# Antibody Fv substitutions against a Fervidicola ferrireducens protein

The target is the copper amine oxidase-like N-terminal domain-containing protein from Fervidicola ferrireducens.

Target sequence: MGSQSARVKGKNITLPVSPMIVNKRAMIPVRLAGEALGLDVKWDSKNRMLAVSRESVSAVLKLNSPFMVKSPGGWVDLGVGPALKGGILFVPANFFKEMGFNVRWDSKLKTIEIF

Starting Fv, with heavy (HC) and light (LC) chains each numbered sequentially: VH: EVQLVESGGGLIQPGGSLRLSCAASGLTLSKYNMSWVRQAPGKGLEWVSVILPSGKTLYADSVKGRFTISRDNSKNTLYLQMNSLRAEDTAVYYCARLDLELNSWGQGTLVTVSS VL: DIQMTQSPSSLSASVGDRVTITCQASQDIGGLLNWYQQKPGKAPKLLIYDATKLQTGVPSRFSGSGSGTDFTFTISSLQPEDIATYYCQQILLRSITFGQGTRLEIK

Predicted starting complex, target first:
């Protein structure tokens, strides 16, 4: 009961911390989920900037800013920005939608699926 | 073919107000980040403002509080309301889509702020 | 706001010369940098996006490189029609910033 899960490419992932809900959005550990999805995740602690890429899409986010800069595209309003808690970087689940994944809430399993 | 056509420029006294319009064809404005960019005579380019598909807006510090970007989706038209105009606001104003891969500019409309 | 510093502010070169323009960002912007060409009396034209990617229809003599804070724009063999002012441009979370421009003239 103390652990949470998400499904990434059909695999369950145990979240290392309790889920964060910010502005009614689930917050997902970006490094753990990104590794499962094949994303290259880089963190610049000095500038508080998160850079994430895959072959077709790249993005930059700033801690606590709801705006993401995405290529292709430009600014995207995620509604809530990345957050750092307990040394872990979180992003809102809709970030993965912008990176080209499907994001779905499974009401039966009470989990967020990313595929 | 994308076309962006600015209008509404002219001569105005300092402290005055002016509204610029940008009529778009070949793209649906509400789907894209839409910006105003200005260029003072003989000077470089200065980004002014953007409106995102979400309706969220961002402004350059030099115009924040004085300028308002908006759009009318039924007319597919972008606006820039300029209040409390100053001599340094004299420029050609471009309507632009500044996506990282897809980029479109109008031909500009001149605003002159002079006594 | 992020400041973008272009060098040089102007330059003259001969047809066939290799031309290099640099752009430095005041903080790390990753690869989110564009290069524009603006001919007199015209709106800017995007040449290179994401620091290195050539826009459709742009001649291959144009190229870009760099990431982080230091970026380079190169014309491998200058042509007469390349007379223009060139701008770098970043997009980051709160603003878009252009470099101050580089005027390129033919000797």
């Amino acid at each position: 009961m103390g652990s949470q899960s998400a499904r990434v490419k059909g695999k369950n992932i145990t979240l290392p911390v309790s889920p964060m809900i910010v502005n009614k959005r689930a917050m997902i550990p970006v490094r753990l989920a990104g590794e499962a999805l094949g994303l290259d995740v880089k963190w610049d602690s000095k500038n508080r900037m998160l850079a994430v890429s895959r072959e077709s899409v790249s993005a930059v986010l700033k801690l606590n800013s709801p705006f993401m800069v995405k290529s292709p595209g430009g600014w995207v309003d995620l509604g809530v920005g990345p957050a750092l808690k307990g040394g872990i970087l979180f992003v809102p689940a809709n970030f993965f939608k912008e990176m080209g994944f499907n994001v779905r809430w499974d009401s039966k399993l009470k989990t967020i699926e990313i595929f | 073919e994308v076309q962006l056509v600015e209008s509404g420029g002219g001569l105005i006294q300092p402290g005055g107000s002016l509204r610029l319009s940008c009529a778009a064809s070949g793209l649906t404005l509400s789907k894209y980040n839409m910006s105003w960019v200005r260029q003072a005579p003989g000077k470089g380019l200065e980004w002014v403002s953007v409106i995102l598909p979400s309706g969220k807006t961002l402004y350059a510090d030099s115009v924040k509080g004085r300028f308002t970007i908006s759009r009318d989706n039924s007319k597919n038209t972008l606006y820039l309301q300029m209040n409390s105009l100053r001599a340094e606001d004299t420029a050609v104003y471009y309507c632009a889509r500044l996506d990282l891969e897809l980029n479109s500019w109008g031909q500009g409309t001149l605003v002159t702020v002079s006594s | 706001d992020i400041q973008m510093t272009q060098s040089p502010s102007s330059l003259s070169a001969s047809v066939g010369d290799r031309v290099t323009i640099t752009c430095q960002a005041s903080q790390d912007i990753g690869g989110l940098l564009n290069w524009y060409q603006q001919k007199p009396g015209k709106a800017p034209k995007l040449l290179i996006y994401d620091a290195t990617k050539l826009q459709t229809g742009v001649p291959s003599r144009f190229s870009g490189s760099g990431s982080g804070t230091d970026f380079t724009f190169t014309i491998s063999s200058l042509q007469p029609e390349d007379i223009a002012t060139y701008y770098c441009q970043q997009i980051l979370l709160r603003s878009i910033t252009f470099g101050q421009g580089t005027r390129l003239e033919i000797k």

All structures and binding effects described here are computed, and none is measured.

## 1. HC Leu58→Trp

Is HC Leu58→Trp bad news for binding?

Result: Yes, predicted binding suffers. In the starting design, this CDR-H2 leucine rests against target Trp75. The mutant cannot be placed reliably on the target, so its contacts are unknown, though the rigid indole may be too bulky here. The starting design remains the incumbent, the best so far.

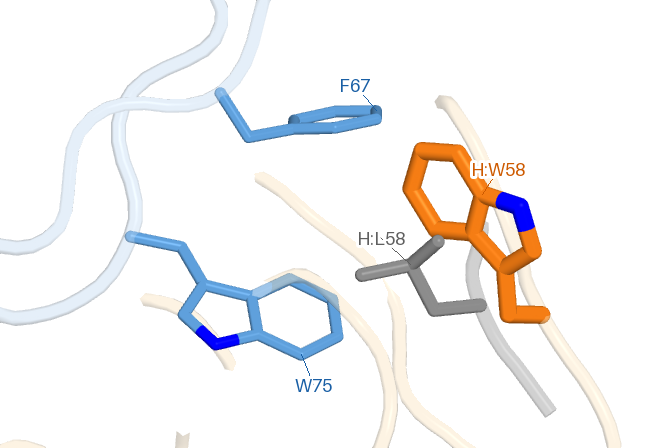
HC Leu58→Trp near target Phe67 and Trp75, with the old side chain gray, the new one orange and target residues blue. Each close-up shows one of several predicted models, with close polar atoms joined by dashes; the text counts only contacts that most of the models share.

## 2. HC Asp99→Glu

True or false: the HC Asp99→Glu mutant binds less tightly than the incumbent.

Result: True, it is predicted to bind less tightly. The CDR-H3 aspartate lies against Gly73 in a target loop, whereas glutamate yields no dependable binding arrangement. Since the charge is unchanged, the extra length is the likelier problem. Aspartate stays.

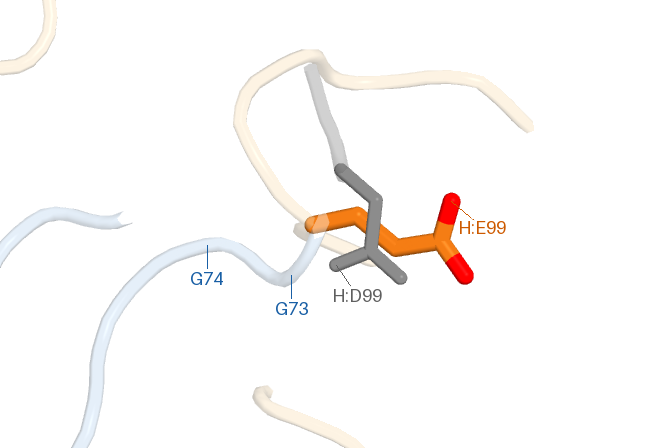
HC Asp99→Glu with target Gly73 and Gly74.

## 3. HC Glu101→Pro

How would you describe the impact of HC Glu101→Pro on binding?

Result: Strongly positive, by prediction. The CDR-H3 glutamate sits against target Pro72. Proline only grazes it, and neighbouring HC Leu100 loses contact with target Ser71, so the contacts do not explain the gain. Proline may stiffen the binder's loop or avoid the cost of partly burying a charge. This mutant becomes the incumbent.

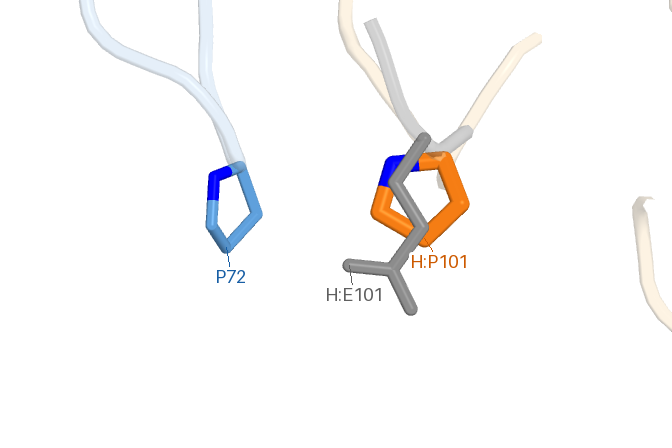
HC Glu101→Pro with target Pro72.

## 4. LC Gly30→Tyr

LC Gly30→Tyr would impair recognition of the target. True?

Result: Not true; predicted recognition improves. Glycine makes no lasting contact from CDR-L1. Tyrosine hydrogen-bonds to target Asp44 and Asn47 and lies against Asp44, Met49 and Val60, probably helping by covering a hydrophobic patch. Meanwhile, LC Asp28 comes near the like-charged target Asp44, and a backbone hydrogen bond to target Trp75 passes from LC Leu93 to LC Ile91. Tyrosine is carried forward.

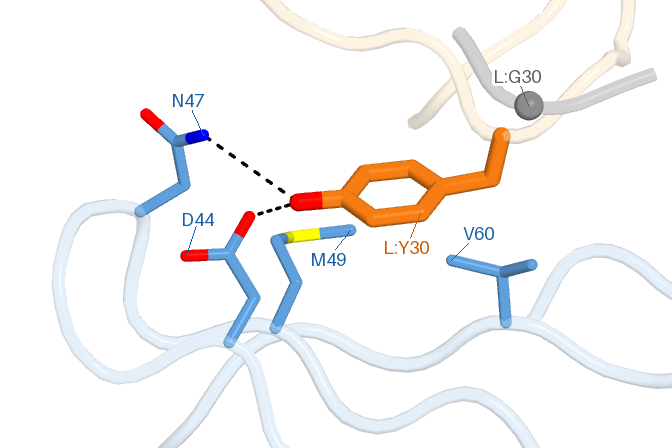
LC Gly30→Tyr with target Asp44, Asn47, Met49 and Val60.

## 5. LC Arg94→Gly

Does LC Arg94→Gly spell trouble for binding?

Result: No, the prediction is neutral. Arginine and glycine alike only brush target Trp75, suggesting that the long, charged side chain adds little at this CDR-L3 position. The incumbent keeps arginine.

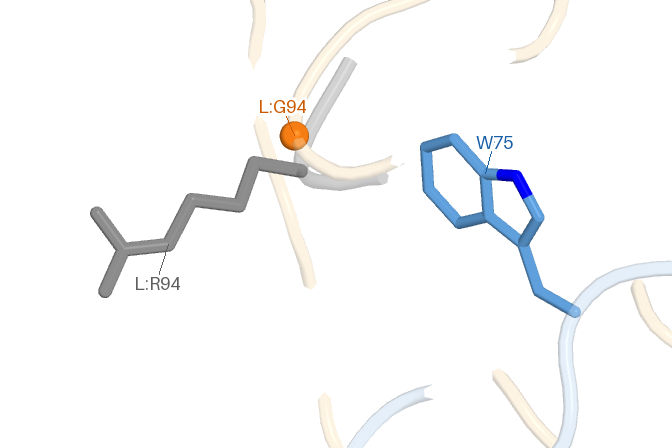
LC Arg94→Gly with target Trp75.

## 6. HC Leu52→Val

True or false: HC Leu52→Val loosens the incumbent's hold on the target.

Result: False; computed binding is roughly equal. The CDR-H2 leucine touches target Phe67, Trp75 and Asp77, while the shorter valine reaches only Phe67. The extra reach appears dispensable, but the incumbent is unchanged.

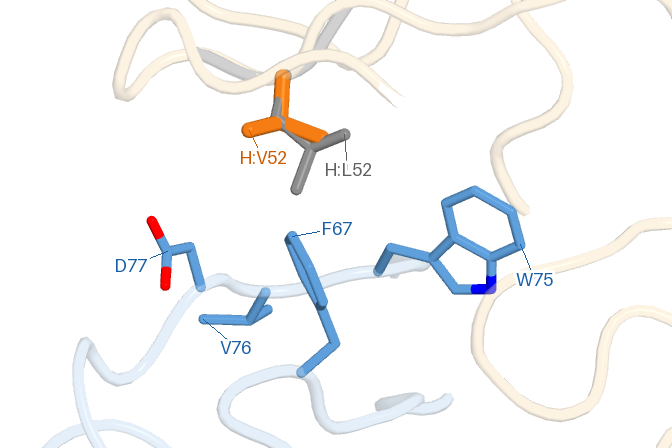
HC Leu52→Val with target Phe67, Trp75, Val76 and Asp77.

## 7. HC Leu58→Met

What impact does HC Leu58→Met have on binding?

Result: A negligible one is predicted. Methionine preserves leucine's contact with target Trp75 and also reaches Phe67. A flexible hydrophobic chain seems to fit where the bulkier tryptophan fares poorly, though it brings no clear advantage. Leucine stays.

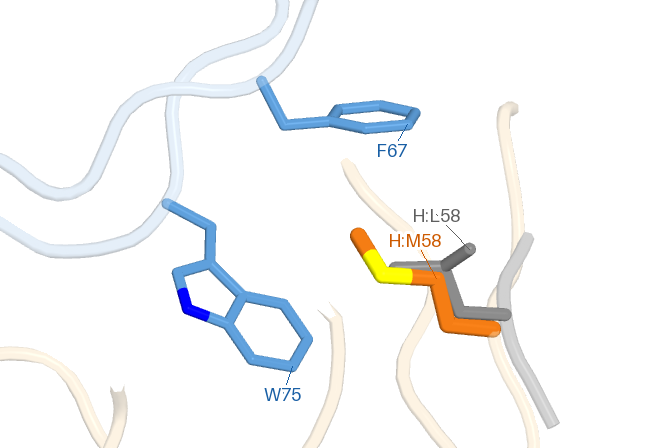
HC Leu58→Met with target Phe67 and Trp75.

## 8. HC Leu100→Val + LC Leu92→Met + LC Leu93→Pro

HC Leu100→Val + LC Leu92→Met + LC Leu93→Pro would impair recognition. True?

Result: Not true; recognition is expected to improve. HC Val100 retains leucine's backbone-to-backbone hydrogen bond with target Gly73. In CDR-L3, LC Met92 keeps target Val60, gives up Met49 and gains a backbone hydrogen bond to Trp75.

LC Pro93 still touches target Leu61, Lys62 and Val69, trades Phe67 and Met68 for Met49 and Val60, and also hydrogen-bonds to Trp75 through its backbone. LC Ile91 loses its bond to that tryptophan, while LC Tyr30 gains contact with target Ala51.

Proline may hold the loop in a shape that suits the target's strands, but no substitution can be credited alone. All three enter the incumbent.

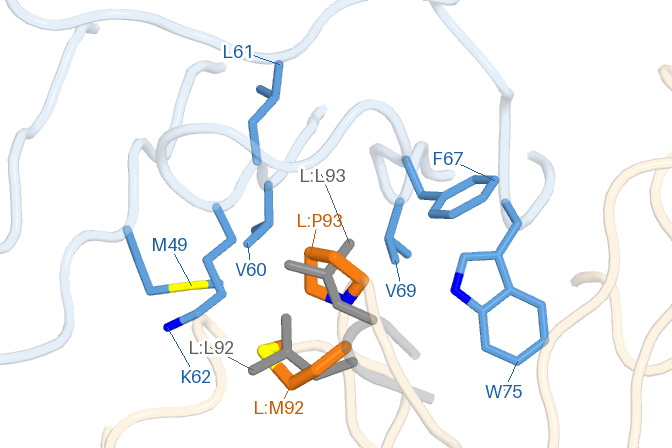
LC Leu92→Met + LC Leu93→Pro with target Met49, Val60, Leu61, Lys62, Phe67, Val69 and Trp75.

## 9. HC Asn33→Trp + LC Pro93→Tyr + LC Ser95→Ile

Is HC Asn33→Trp + LC Pro93→Tyr + LC Ser95→Ile bad news for binding?

Result: Yes, predicted binding suffers greatly. In CDR-H1, HC Trp33 touches target Gly74 and Trp75 but lacks asparagine's hydrogen bond to the Trp75 backbone. LC Tyr93 forfeits proline's strand contacts and backbone hydrogen bond and merely skims target Trp75, as LC residue 95 does before and after.

Elsewhere, HC Trp47, HC Leu58 and LC Tyr30 part from target Trp75, Phe67 and Ala51, respectively. HC Pro101 now meets target Pro72, and LC Tyr30 and Ile91 regain hydrogen bonds to target Asn47 and Trp75. The large aromatics may disturb the fit around target Trp75, although the individual effects cannot be separated. The incumbent stands.

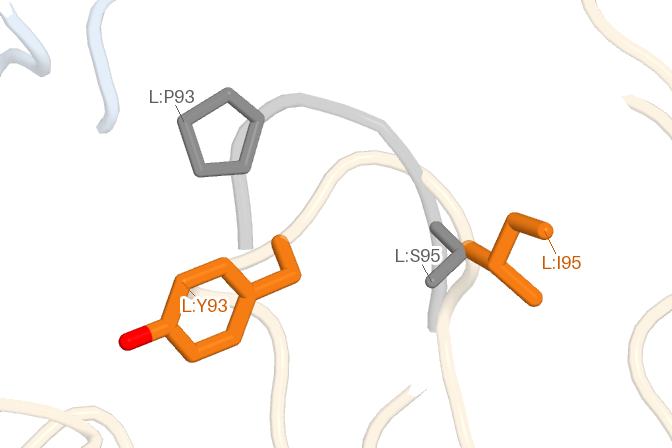
LC Pro93→Tyr + LC Ser95→Ile, with the old binder overlaid on the new pose and no target residue close enough to draw.

## 10. LC Tyr30→Phe

True or false: the LC Tyr30→Phe mutant binds less tightly than the incumbent.

Result: False; modelled binding is about equal. Phenylalanine loses the hydrogen bond and packing with target Asp44 but still covers Met49, Ala51 and Val60. LC Asp28 also ceases to sit near target Asp44. The ring seems to matter more than the hydroxyl, though reduced repulsion could mask a loss. Tyrosine stays.

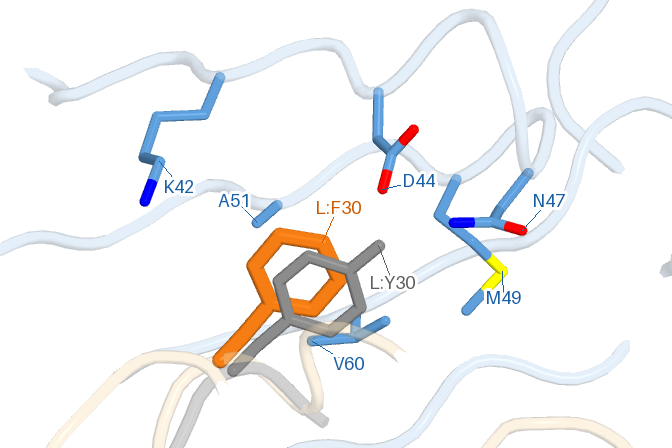
LC Tyr30→Phe with target Lys42, Asp44, Asn47, Met49, Ala51 and Val60.

## 11. LC Gln27→Tyr

How would you describe the effect of LC Gln27→Tyr on binding?

Result: Negligible, by prediction. Either CDR-L1 side chain rests on target Asn47. In the mutant, target Asp44 loses both its unfavorable proximity to LC Asp28 and its hydrogen bond and packing with LC Tyr30, changes that may offset each other. Glutamine is retained.

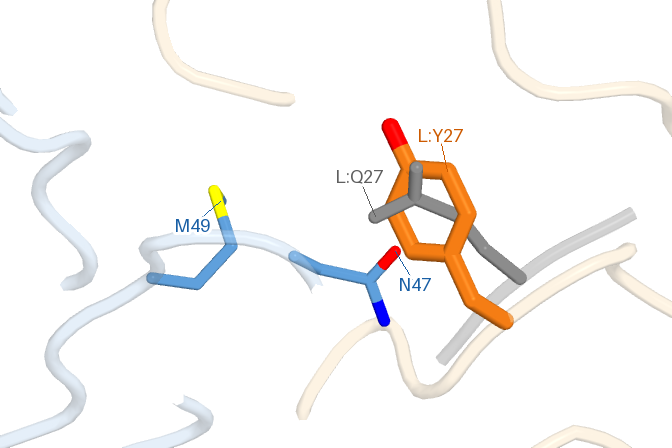
LC Gln27→Tyr with target Asn47 and Met49.

## 12. LC Ile96→Val

LC Ile96→Val would weaken recognition of the target. True?

Result: Not true; computed recognition stays steady. Both branched side chains meet target Trp75 from CDR-L3, and in the mutant LC Pro93 also reaches target Phe67. The smaller hydrophobic residue appears sufficient, but the incumbent keeps isoleucine.

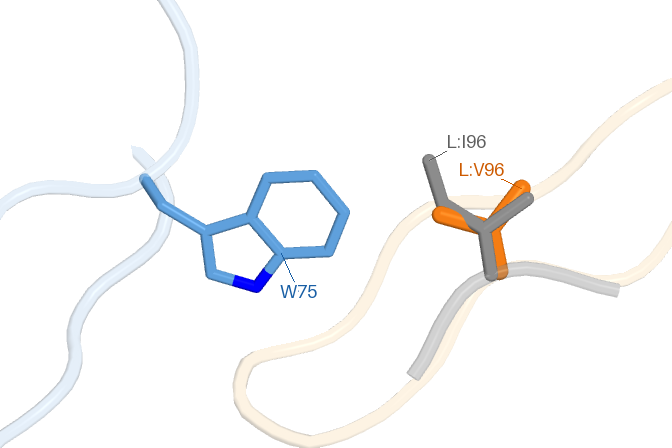
LC Ile96→Val with target Trp75.

## 13. LC Leu32→Thr

Does LC Leu32→Thr hurt binding?

Result: No, the predicted effect is neutral. The CDR-L1 leucine lies against target Val60 and Val69, whereas the smaller, more polar threonine hardly reaches Val60. The contacts do not explain why losing this packing costs so little. Leucine remains.

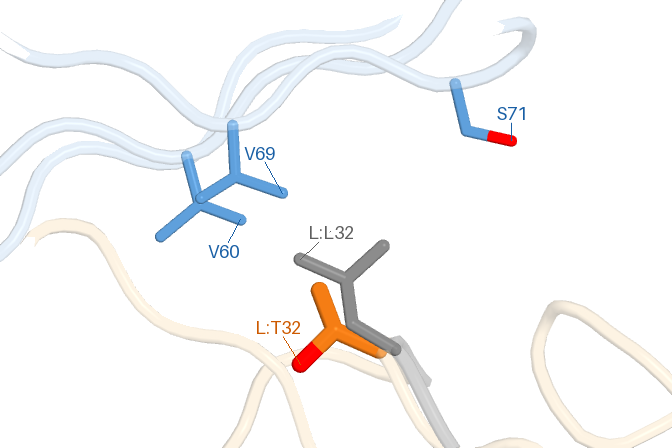
LC Leu32→Thr with target Val60, Val69 and Ser71.

## 14. LC Asp28→Pro

True or false: the LC Asp28→Pro mutant holds the target less tightly than the incumbent does.

Result: False; predicted binding is much the same. Proline removes a negative charge near target Asp44 and makes only glancing contact with Asp44 and Asn47. The repulsion may be weak, perhaps because water screens it. The incumbent keeps aspartate in CDR-L1.

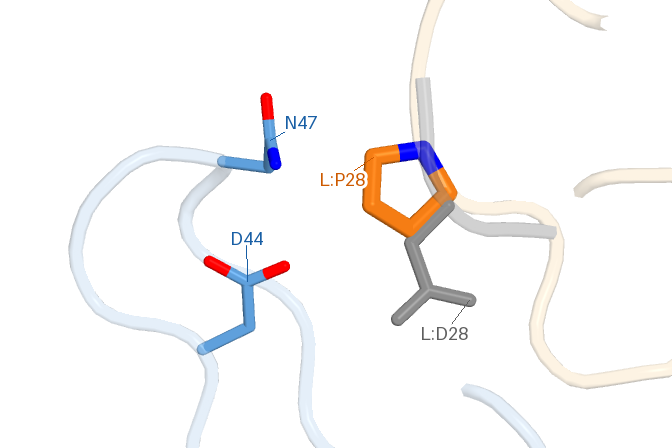
LC Asp28→Pro with target Asp44 and Asn47.

## 15. LC Ser95→Arg

What is the impact of LC Ser95→Arg on binding?

Result: It is expected to be negligible. Like serine, arginine scarcely meets target Trp75 from this CDR-L3 position, and its charge finds no apparent partner on the target. Serine stays.

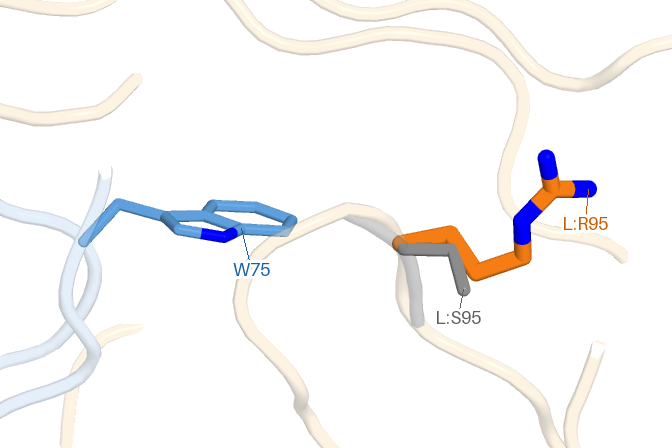
LC Ser95→Arg with target Trp75.

## 16. HC Lys56→Ser

HC Lys56→Ser would impair recognition of the target. True?

Result: Not true; predicted recognition holds steady. The CDR-H2 lysine touches target Phe67 and Asp77 and forms a salt bridge with the latter. Serine keeps the Phe67 contact and hydrogen-bonds to Asp77, which may make up for the lost charge pair. Lysine is retained.

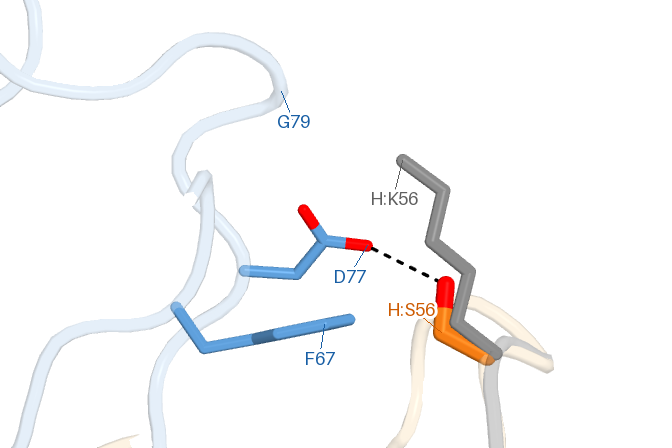
HC Lys56→Ser with target Phe67, Asp77 and Gly79.

## 17. HC Leu58→Met

Made in the present incumbent, is HC Leu58→Met bad news for binding?

Result: No, the prediction is again neutral. Leucine now touches both target Phe67 and Trp75, and methionine does the same, while LC Tyr30 loses contact with target Ala51. These similarly sized hydrophobic side chains appear interchangeable here. The incumbent stands.

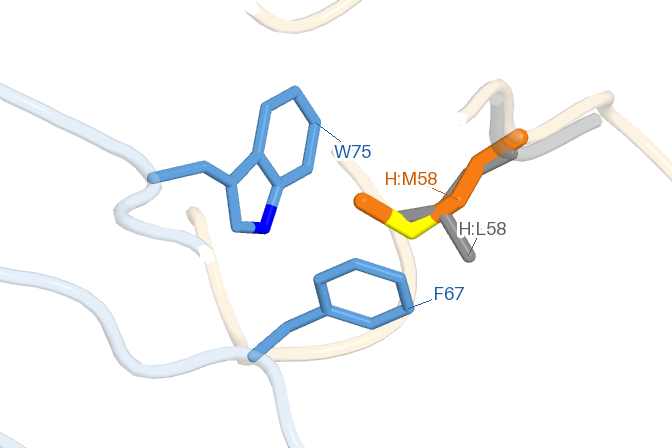
HC Leu58→Met with target Phe67 and Trp75.

## The best design

The last incumbent, mutant 8, carries HC Leu100→Val + HC Glu101→Pro + LC Gly30→Tyr + LC Leu92→Met + LC Leu93→Pro. It is predicted to bind far better than the starting design, and its interface is modelled with confidence.

Final sequence: VH: EVQLVESGGGLIQPGGSLRLSCAASGLTLSKYNMSWVRQAPGKGLEWVSVILPSGKTLYADSVKGRFTISRDNSKNTLYLQMNSLRAEDTAVYYCARLDVPLNSWGQGTLVTVSS VL: DIQMTQSPSSLSASVGDRVTITCQASQDIYGLLNWYQQKPGKAPKLLIYDATKLQTGVPSRFSGSGSGTDFTFTISSLQPEDIATYYCQQIMPRSITFGQGTRLEIK

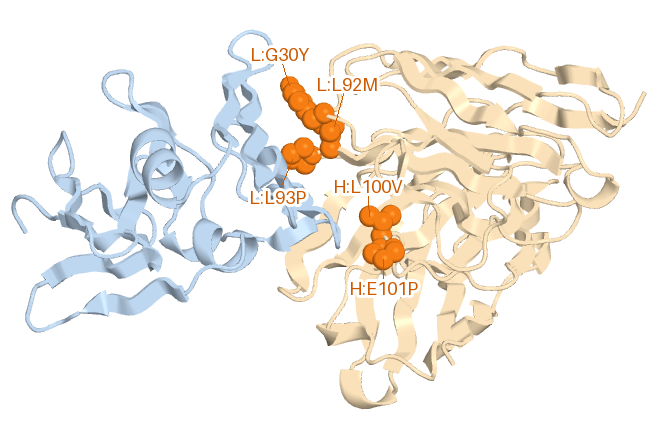
The whole final complex, with the target pale blue, the binder pale orange and side chains that differ from the start as orange spheres.

## What this target wants from a binder

The predictions favor a hydrophobic cradle for target Trp75, built from HC Trp47, Val50, Leu52 and Leu58 and LC Ile91 and Ile96, with hydrogen bonds from HC Asn33 and the CDR-L3 backbone. Modest hydrophobic exchanges at HC 52, HC 58 and LC 96 are tolerated. Nearby, target Asp77 has polar partners in HC Ser54 and either lysine or serine at HC 56.

They also favor an aromatic ring at LC 30 over target Met49, Ala51 and Val60, and proline at HC 101 beside the target's Pro72–Gly73 loop, which HC Asp99 and the HC 100 backbone engage. LC Pro93 lies across the target's strands, but is shown to help only together with LC Met92 and HC Val100.

The predictions disfavor tryptophan at HC 58, glutamate at HC 99 and the combination of HC Trp33, LC Tyr93 and LC Ile95. The single substitutions tried at LC 27, 28, 32, 94 and 95 make little predicted difference.